Engineer: The target is an ABM domain-containing protein from Bacteroidota: MFVRIVKMSFEPSKIDIFLKNFNNSKEKIRNTSGCRLLELYRDKNEPSIFFTYSYWESERDLENYRNSDLFKSVWAKTKVLFNDKPVAWSVDKVDSLP

The starting nanobody, numbered sequentially along its chain, is: EVQLLESGGGLVQPGGSLRLSCAASGFTVSDYGMSWVRQAPGKGPEWVSGITARDGDTYYARSVEGRFTISRDNSKNTLYLQMNSLRAEDTAVYYCAKDREKTGYFYSPYYDHRGQGTLVTVSS

This is the structural model for those sequences.
Amino acid sequence: MFVRIVKMSFEPSKIDIFLKNFNNSKEKIRNTSGCRLLELYRDKNEPSIFFTYSYWESERDLENYRNSDLFKSVWAKTKVLFNDKPVAWSVDKVDSLP
Amino acid sequence: EVQLLESGGGLVQPGGSLRLSCAASGFTVSDYGMSWVRQAPGKGPEWVSGITARDGDTYYARSVEGRFTISRDNSKNTLYLQMNSLRAEDTAVYYCAKDREKTGYFYSPYYDHRGQGTLVTVSS
């Protein structure tokens, strides 16, 4: 199991569109095979910047999601709202304290 | 074996133009995110421009937007950077860089491979 972090930056006037689109798709994404967590974060200082934080059982599960019709549809609607390049990390959880 | 070979650098006057090429082998250039990164003498590397794999979306650093254009020719497996309205501050070694992720919807903060670079000198 690993963590996928995606940074997205939006045109300020497009933020509400993004939030509506995410709200409509978030449960479908969360229920994708191998997905174990999905969270959306917003930068406190730069309100146009958002992060998704998700758990995936394997890199294969994430790759299968990225090749799915669900991802392609969600991404097509999302990428037209960006004002900067999207960036992503795949990271291992080294430590966790409740 | 992945190889990247940059060419097209040289000496040019301010306001001039150059076209950089990056010949790729060992992988298909359109399968990965590709970037141009430059390094001026005594400075750290600066990301200049990128193109995503699947959709071919292009992005530029603010310092070059409107002056530089990234493109690729899949039949030649080659990445290009057209540089117009060149300025003294554009002087650097220019590298092309291959992203790690094959699906290419996102830029990685880490590059998998880069070439040896081509020197661009903008001087009157």
């Amino acid at each position: 199991m690993f963590v996928r972090i995606v940074k997205m930056s939006f045109e300020p006037s497009k933020i509400d569109i993004f939030l509506k689109n995410f709200n409509n798709s978030k449960e479908k994404i969360r229920n994708t095979s191998g997905c174990r967590l999905l969270e959306l974060y917003r930068d406190k200082n730069e309100p146009s910047i958002f992060f998704t934080y998700s758990y995936w059982e394997s890199e294969r599960d994430l790759e299968n999601y990225r090749n799915s019709d669900l991802f392609k549809s969600v991404w097509a609607k999302t990428k037209v709202l960006f004002n900067d390049k999207p960036v992503a990390w795949s990271v291992d959880k080294v430590d966790s304290l409740p | 074996e992945v190889q990247l070979l940059e060419s097209g650098g040289g000496l040019v006057q301010p306001g001039g133009s150059l076209r950089l090429s990056c010949a790729a082998s060992g992988f298909t250039v359109s399968d990965y995110g590709m970037s141009w990164v430059r390094q001026a003498p005594g400075k750290g590397p600066e990301w200049v421009s990128g193109i995503t794999a699947r959709d071919g979306d292009t992005y530029y650093a603010r310092s070059v937007e409107g002056r530089f254009t990234i493109s690729r020719d899949n039949s030649k497996n080659t990445l290009y950077l057209q540089m117009n309205s060149l300025r003294a501050e554009d002087t650097a070694v220019y590298y092309c860089a291959k992203d790690r992720e094959k699906t290419g919807y996102f830029y990685s903060p880490y590059y998998d491979h880069r070439g040896q670079g081509t020197l661009v000198t903008v001087s009157s």

Analyst: All structures here are computer models, and the effects on binding are predicted from them rather than measured.

Engineer: After T103D in the binder's CDR3, does it bind the target more or less tightly?

Analyst: Less tightly, the prediction suggests. Thr103 only grazes the target's Arg66, and with aspartate the binder has no reliable pose. An acid near an arginine might look attractive, but proximity does not guarantee a salt bridge. The starting design remains the current lead.

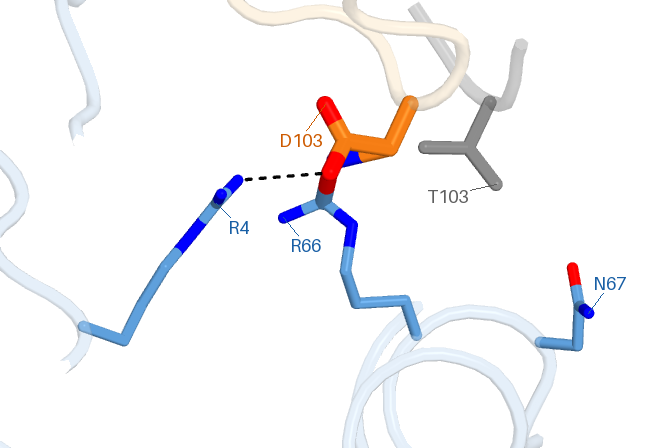
T103D, with the old side chain in gray, the new one in orange and target residues Arg4, Arg66 and Asn67 in blue. Dashes in these pictures mark polar contacts in a single prediction; the text follows the consensus of the predictions, so the two can differ.

Engineer: How would you characterise the impact of S108D, also in CDR3, on the bound state?

Analyst: The modelled bound state is destabilised, so the swap is dropped. Ser108 makes marginal contact with Ala88 on a target strand, and the aspartate candidate cannot be placed with confidence. A larger, charged group may be hard to accommodate there.

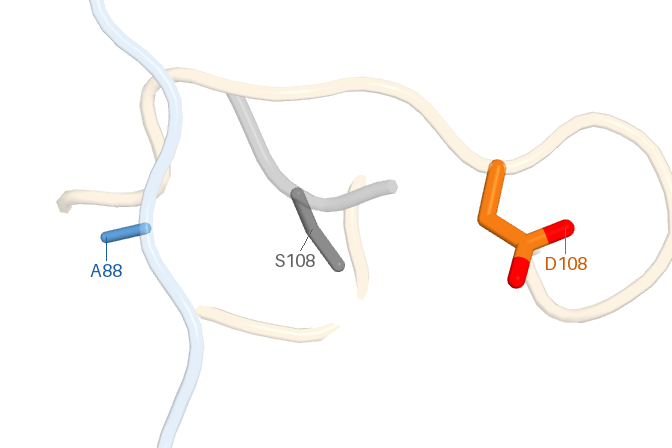
S108D laid onto the earlier design's pose, beside the target's Ala88.

Engineer: True or false: E101R would outperform the current lead in binding the target.

Analyst: False, it is predicted to underperform. Glu101 in CDR3 forms a salt bridge with the target's Arg4, whereas the arginine candidate finds no convincing pose. Reversing the charge probably turns attraction into repulsion. Glu101 stays.

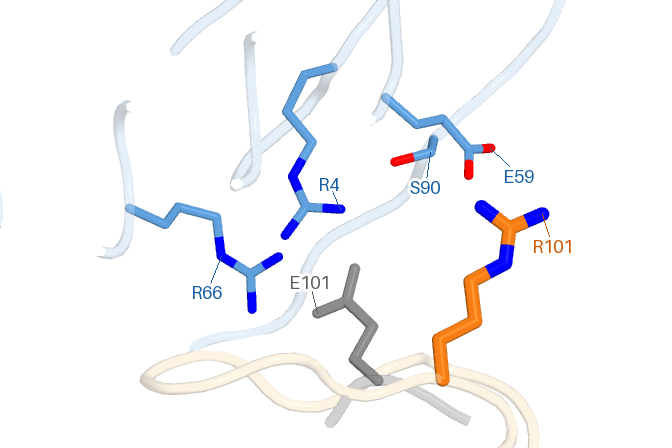
E101R with target residues Arg4, Glu59, Arg66 and Ser90.

Engineer: Is it correct to say that Y107F outperforms the current lead?

Analyst: Correct; it is predicted to bind better and becomes the current lead. Either ring at this CDR3 position rests against the target's Lys85 and Pro86, while its backbone hydrogen-bonds to the backbone of Pro86 and Ala88. These unchanged contacts don't explain the gain, though shedding a hydroxyl may make the ring easier to bury.

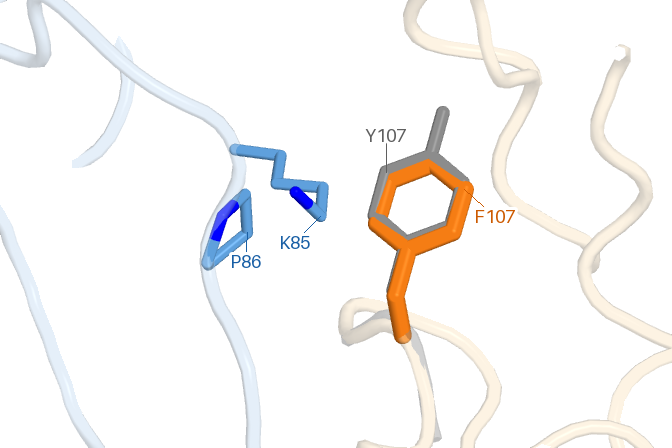
Y107F beside the target's Lys85 and Pro86.

Engineer: How does D55Q, in CDR2, look for binding?

Analyst: Unremarkable, with predicted binding about the same, so Asp55 stays. Its salt bridge to the target's Lys79 disappears, and glutamine finds no lasting partner. The binder's Arg54 also lets go of the target's Glu63 and Asn67, while the binder's Arg62 gains a salt bridge to the target's Glu11, perhaps compensating.

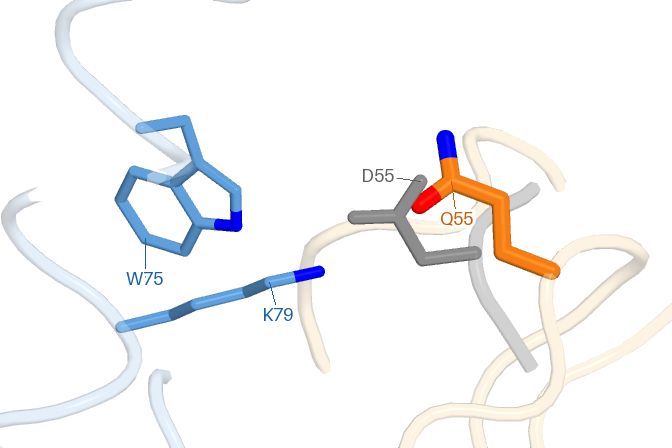
D55Q with the target's Trp75 and Lys79.

Engineer: After F106I in CDR3, is binding tighter or weaker?

Analyst: Weaker, by prediction, so the swap is set aside. Phe106 nestles among the target's Val6, Phe71, Trp75, Pro86 and Ala88. Isoleucine keeps the last three and adds Val87, but misses Val6 and Phe71, apparently without enough in return. The pose also shifts: the binder's Trp47 and Tyr59 pick up new contacts, while its Arg54 and Asp55 lose their links to the target's Asn67 and Lys79.

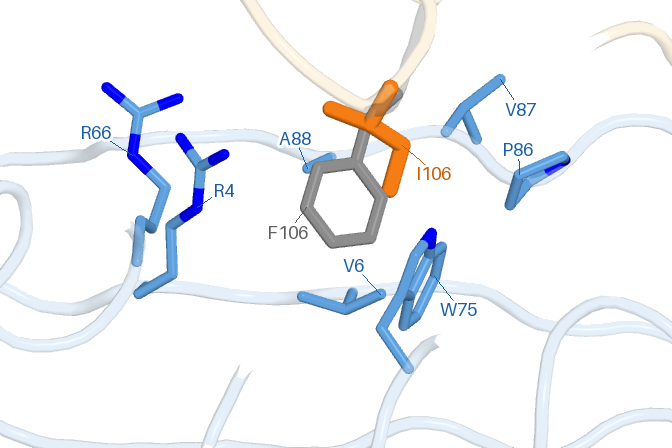
F106I among target residues Arg4, Val6, Trp75, Pro86, Val87 and Ala88.

Engineer: What does R54K, in CDR2, do to the bound state?

Analyst: Its computed stability is essentially unaltered. Lysine preserves the hydrogen bond to the target's Asn67 but gives up the salt bridge to Glu63, which suggests that this bridge adds little. The current lead keeps Arg54.

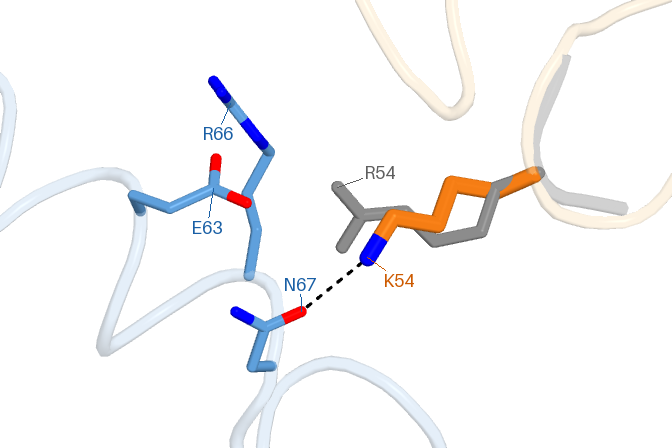
R54K with the target's Glu63, Arg66 and Asn67.

Engineer: True or false: the Y59E candidate would beat the current lead.

Analyst: False, it is expected to bind far worse. Tyr59 in CDR2 lies against Phe82, Lys85 and Pro86 of a target loop, and with glutamate no dependable pose emerges. Despite its lysine, that loop seems to favor a broad ring over a negative charge.

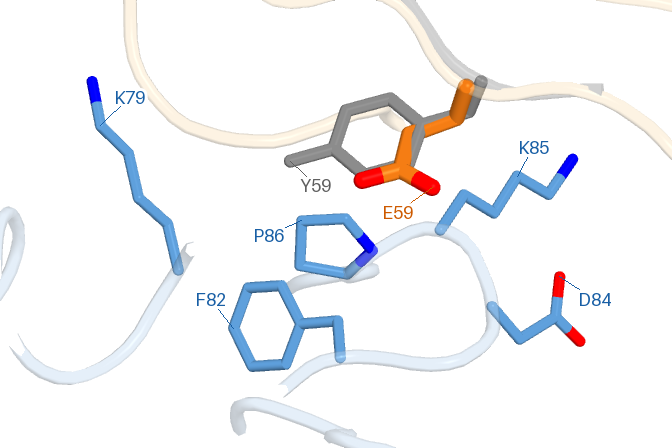
Y59E with target residues Lys79, Phe82, Asp84, Lys85 and Pro86.

Engineer: Is it correct that F106H binds better than the current lead?

Analyst: Incorrect; it underperforms in the prediction. Like isoleucine, histidine touches the target's Trp75, Pro86, Val87 and Ala88 but loses Val6 and Phe71. The smaller, more polar ring forms no salt bridge or hydrogen bond that might repay the loss.

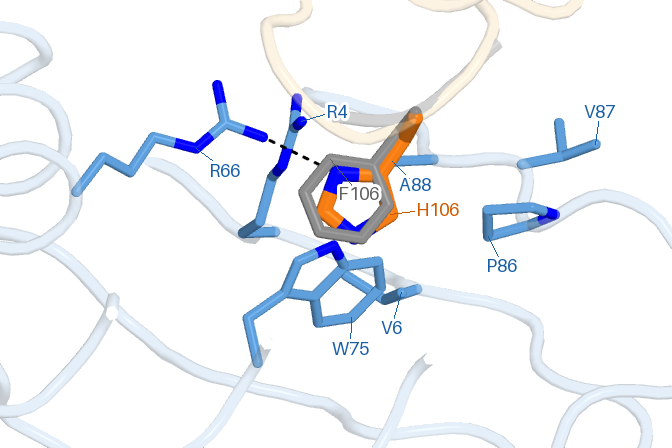
F106H among the target's Arg4, Val6, Trp75, Pro86, Val87 and Ala88.

Engineer: How does F106K look for binding?

Analyst: Poor; predicted binding deteriorates sharply, and the current lead stands. Phenylalanine's packing around the target's Trp75 and Pro86 gives way to a complex with no trustworthy pose. The target's Arg4 and Arg66 are nearby, so a positive charge is plausibly repelled.

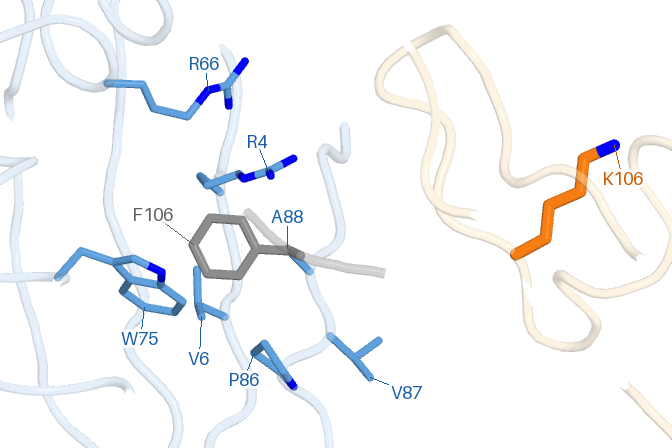
F106K laid onto the earlier design's pose, with target residues including Arg4, Arg66, Trp75 and Pro86.

Engineer: After F107N, does the binder hold the target more or less tightly?

Analyst: Much less tightly, according to the prediction. Phe107 combines packing against the target's Lys85 and Pro86 with backbone hydrogen bonds. Asparagine could in principle make the same backbone bonds, yet this candidate has no clear pose. The ring may help hold that stretch of CDR3 in place.

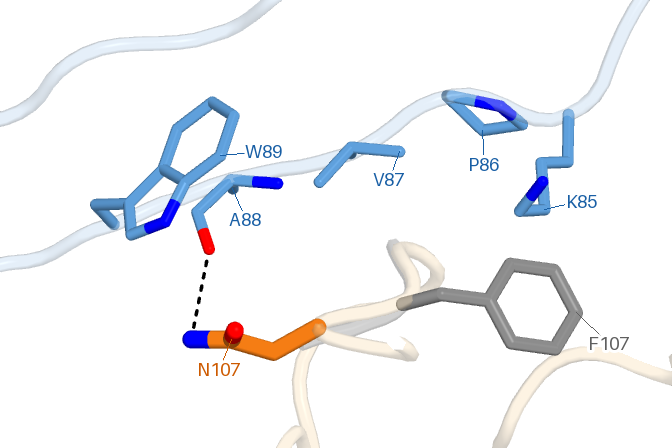
F107N beside the target's Lys85, Pro86, Val87, Ala88 and Trp89.

Engineer: How would you describe the effect of Y59D on the bound state?

Analyst: The modelled bound state is greatly destabilised, so Tyr59 stays. As with glutamate, the binder cannot be reliably positioned. Aspartate probably cannot cover the target's Phe82, Lys85 and Pro86 as tyrosine does, and the target's nearby Asp84 may repel it.

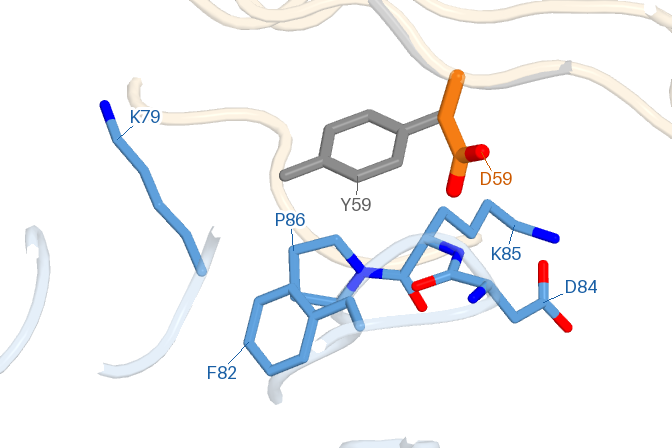
Y59D laid onto the earlier design's pose, with the target's Lys79, Phe82, Asp84, Lys85 and Pro86.

Engineer: True or false: F107D would outperform the current lead.

Analyst: False, its predicted binding falls far short, and Phe107 is kept. The ring that covers the target's Lys85 and Pro86 is gone, and the pose is uncertain. Together with asparagine, this suggests that small polar side chains suit the site poorly, charged or not.

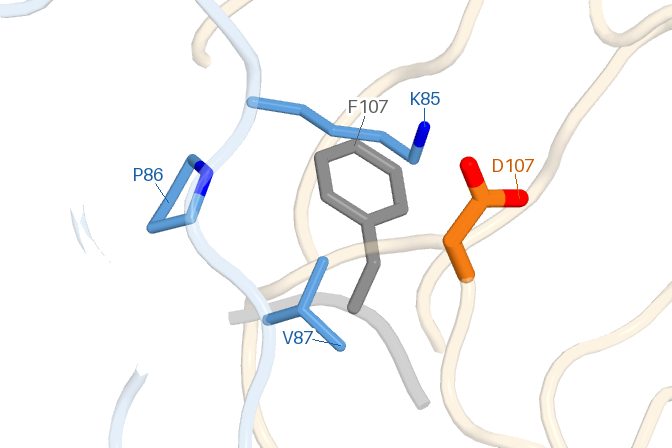
F107D laid onto the earlier design's pose, beside the target's Lys85, Pro86 and Val87.

Engineer: Is it correct to say that T103N outperforms the current lead?

Analyst: Correct; predicted binding improves, and T103N joins Y107F in the current lead. Threonine's faint touch on the target's Arg66 is lost, and asparagine has no consistent target contact. However, the binder's Glu101 gains a salt bridge to Arg66, so the benefit may be indirect.

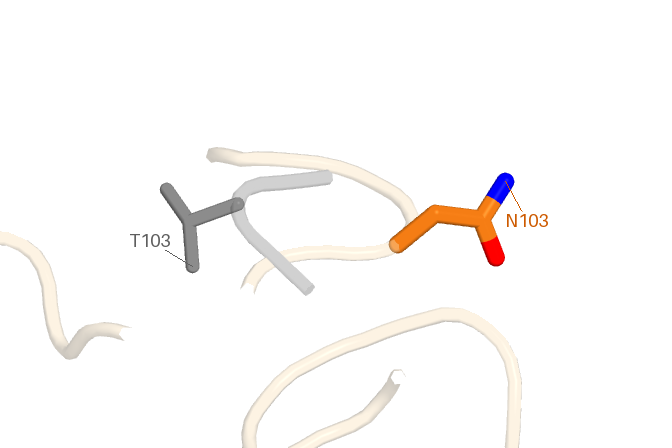
T103N with the old binder laid onto the new pose and no target residue close enough to be drawn.

Engineer: How does F106E look for binding?

Analyst: Very promising: computed binding improves greatly, making this candidate the current lead. Glutamate gives up the target's Val6 and Phe71 and lies against Trp75, Pro86, Val87 and Ala88, as isoleucine and histidine do. Unlike them, it forms a salt bridge with the target's Arg4, which probably makes the difference and fits lysine's poor showing. The target's Arg66 also gains hydrogen bonds, with the backbone of the binder's Asn103 and, through its own backbone, with the binder's Tyr105.

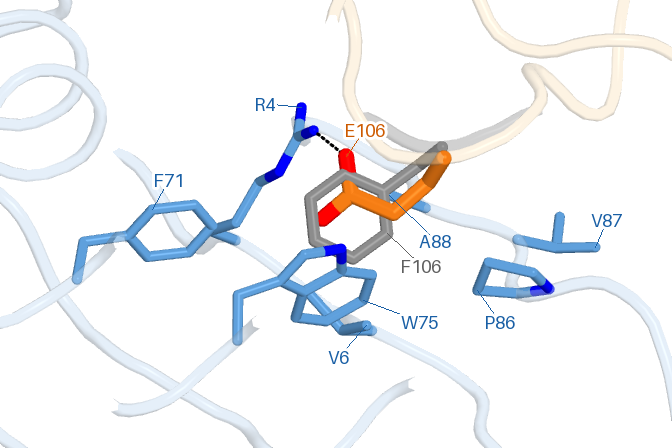
F106E among target residues Arg4, Val6, Phe71, Trp75, Pro86, Val87 and Ala88.

Engineer: With Y59E made on this current lead, is binding tighter or weaker?

Analyst: Far weaker again in the prediction, so Tyr59 remains. Here tyrosine spans the target's Phe82, Asp84, Lys85 and Pro86. The glutamate candidate does adopt a pose this time, but its side chain touches only Lys85 and Pro86, supporting the idea that the ring's breadth matters.

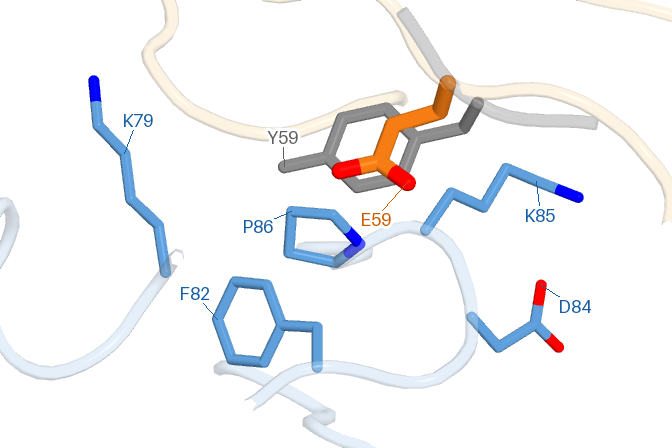
Y59E beside the target's Lys79, Phe82, Asp84, Lys85 and Pro86.

Engineer: What is the impact of E106D on the bound state?

Analyst: It is destabilised in the model, so Glu106 stays. Aspartate retains the salt bridge to the target's Arg4 and contact with Pro86 and Ala88, but loses Trp75 and Val87. The binder's Tyr105 also loses its hydrogen bond to the target's Arg66 backbone. Length appears to matter alongside charge.

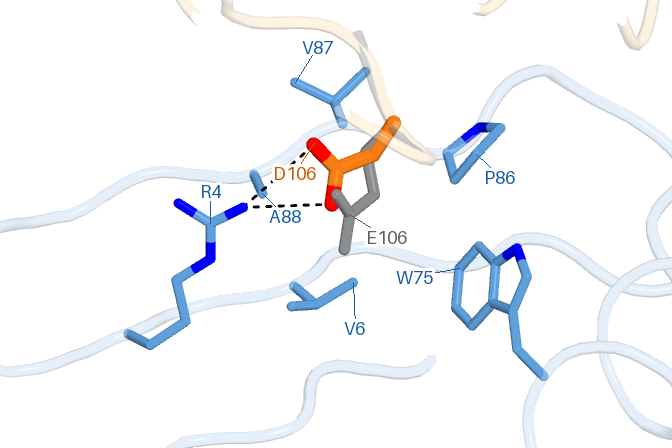
E106D among the target's Arg4, Val6, Trp75, Pro86, Val87 and Ala88.

Engineer: Which candidate ranks best overall?

Analyst: The one carrying Y107F, T103N and F106E, which has a confidently modelled interface and is predicted to bind far better than the start: EVQLLESGGGLVQPGGSLRLSCAASGFTVSDYGMSWVRQAPGKGPEWVSGITARDGDTYYARSVEGRFTISRDNSKNTLYLQMNSLRAEDTAVYYCAKDREKNGYEFSPYYDHRGQGTLVTVSS

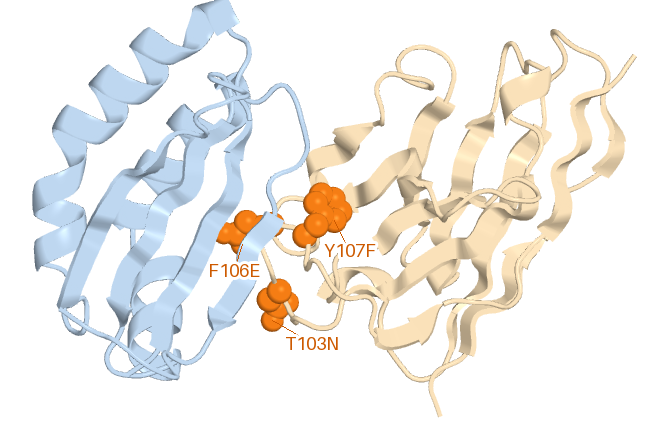
The whole final complex, with the target pale blue, the binder pale orange and the side chains that differ from the start as orange spheres.

Engineer: What does this target want from a binder?

Analyst: The predictions favor a CDR3 that runs along target residues Lys85 to Trp89 and brings acids to the target's arginines. The binder's Glu101 pairs with Arg4 and Arg66, while its Glu106 pairs with Arg4 and is long enough to reach the target's Trp75 and Val87. They also favor aromatic rings against the target loop around Lys85, namely the binder's Tyr59 and Phe107, with the latter's backbone bonded to the target's Pro86 and Ala88. At binder position 103, neutral asparagine is preferred.

The binder's Trp47, Asp57, Tyr105, Pro109 and Tyr110 also make contacts, but no swap tests them, while positions 54 and 55 tolerate the swaps tried. The predictions argue against positive charge at binder positions 101 and 106, isoleucine or histidine at 106, shortening Glu106, acids at 59, small polar residues at 107, and aspartate at 103 or 108.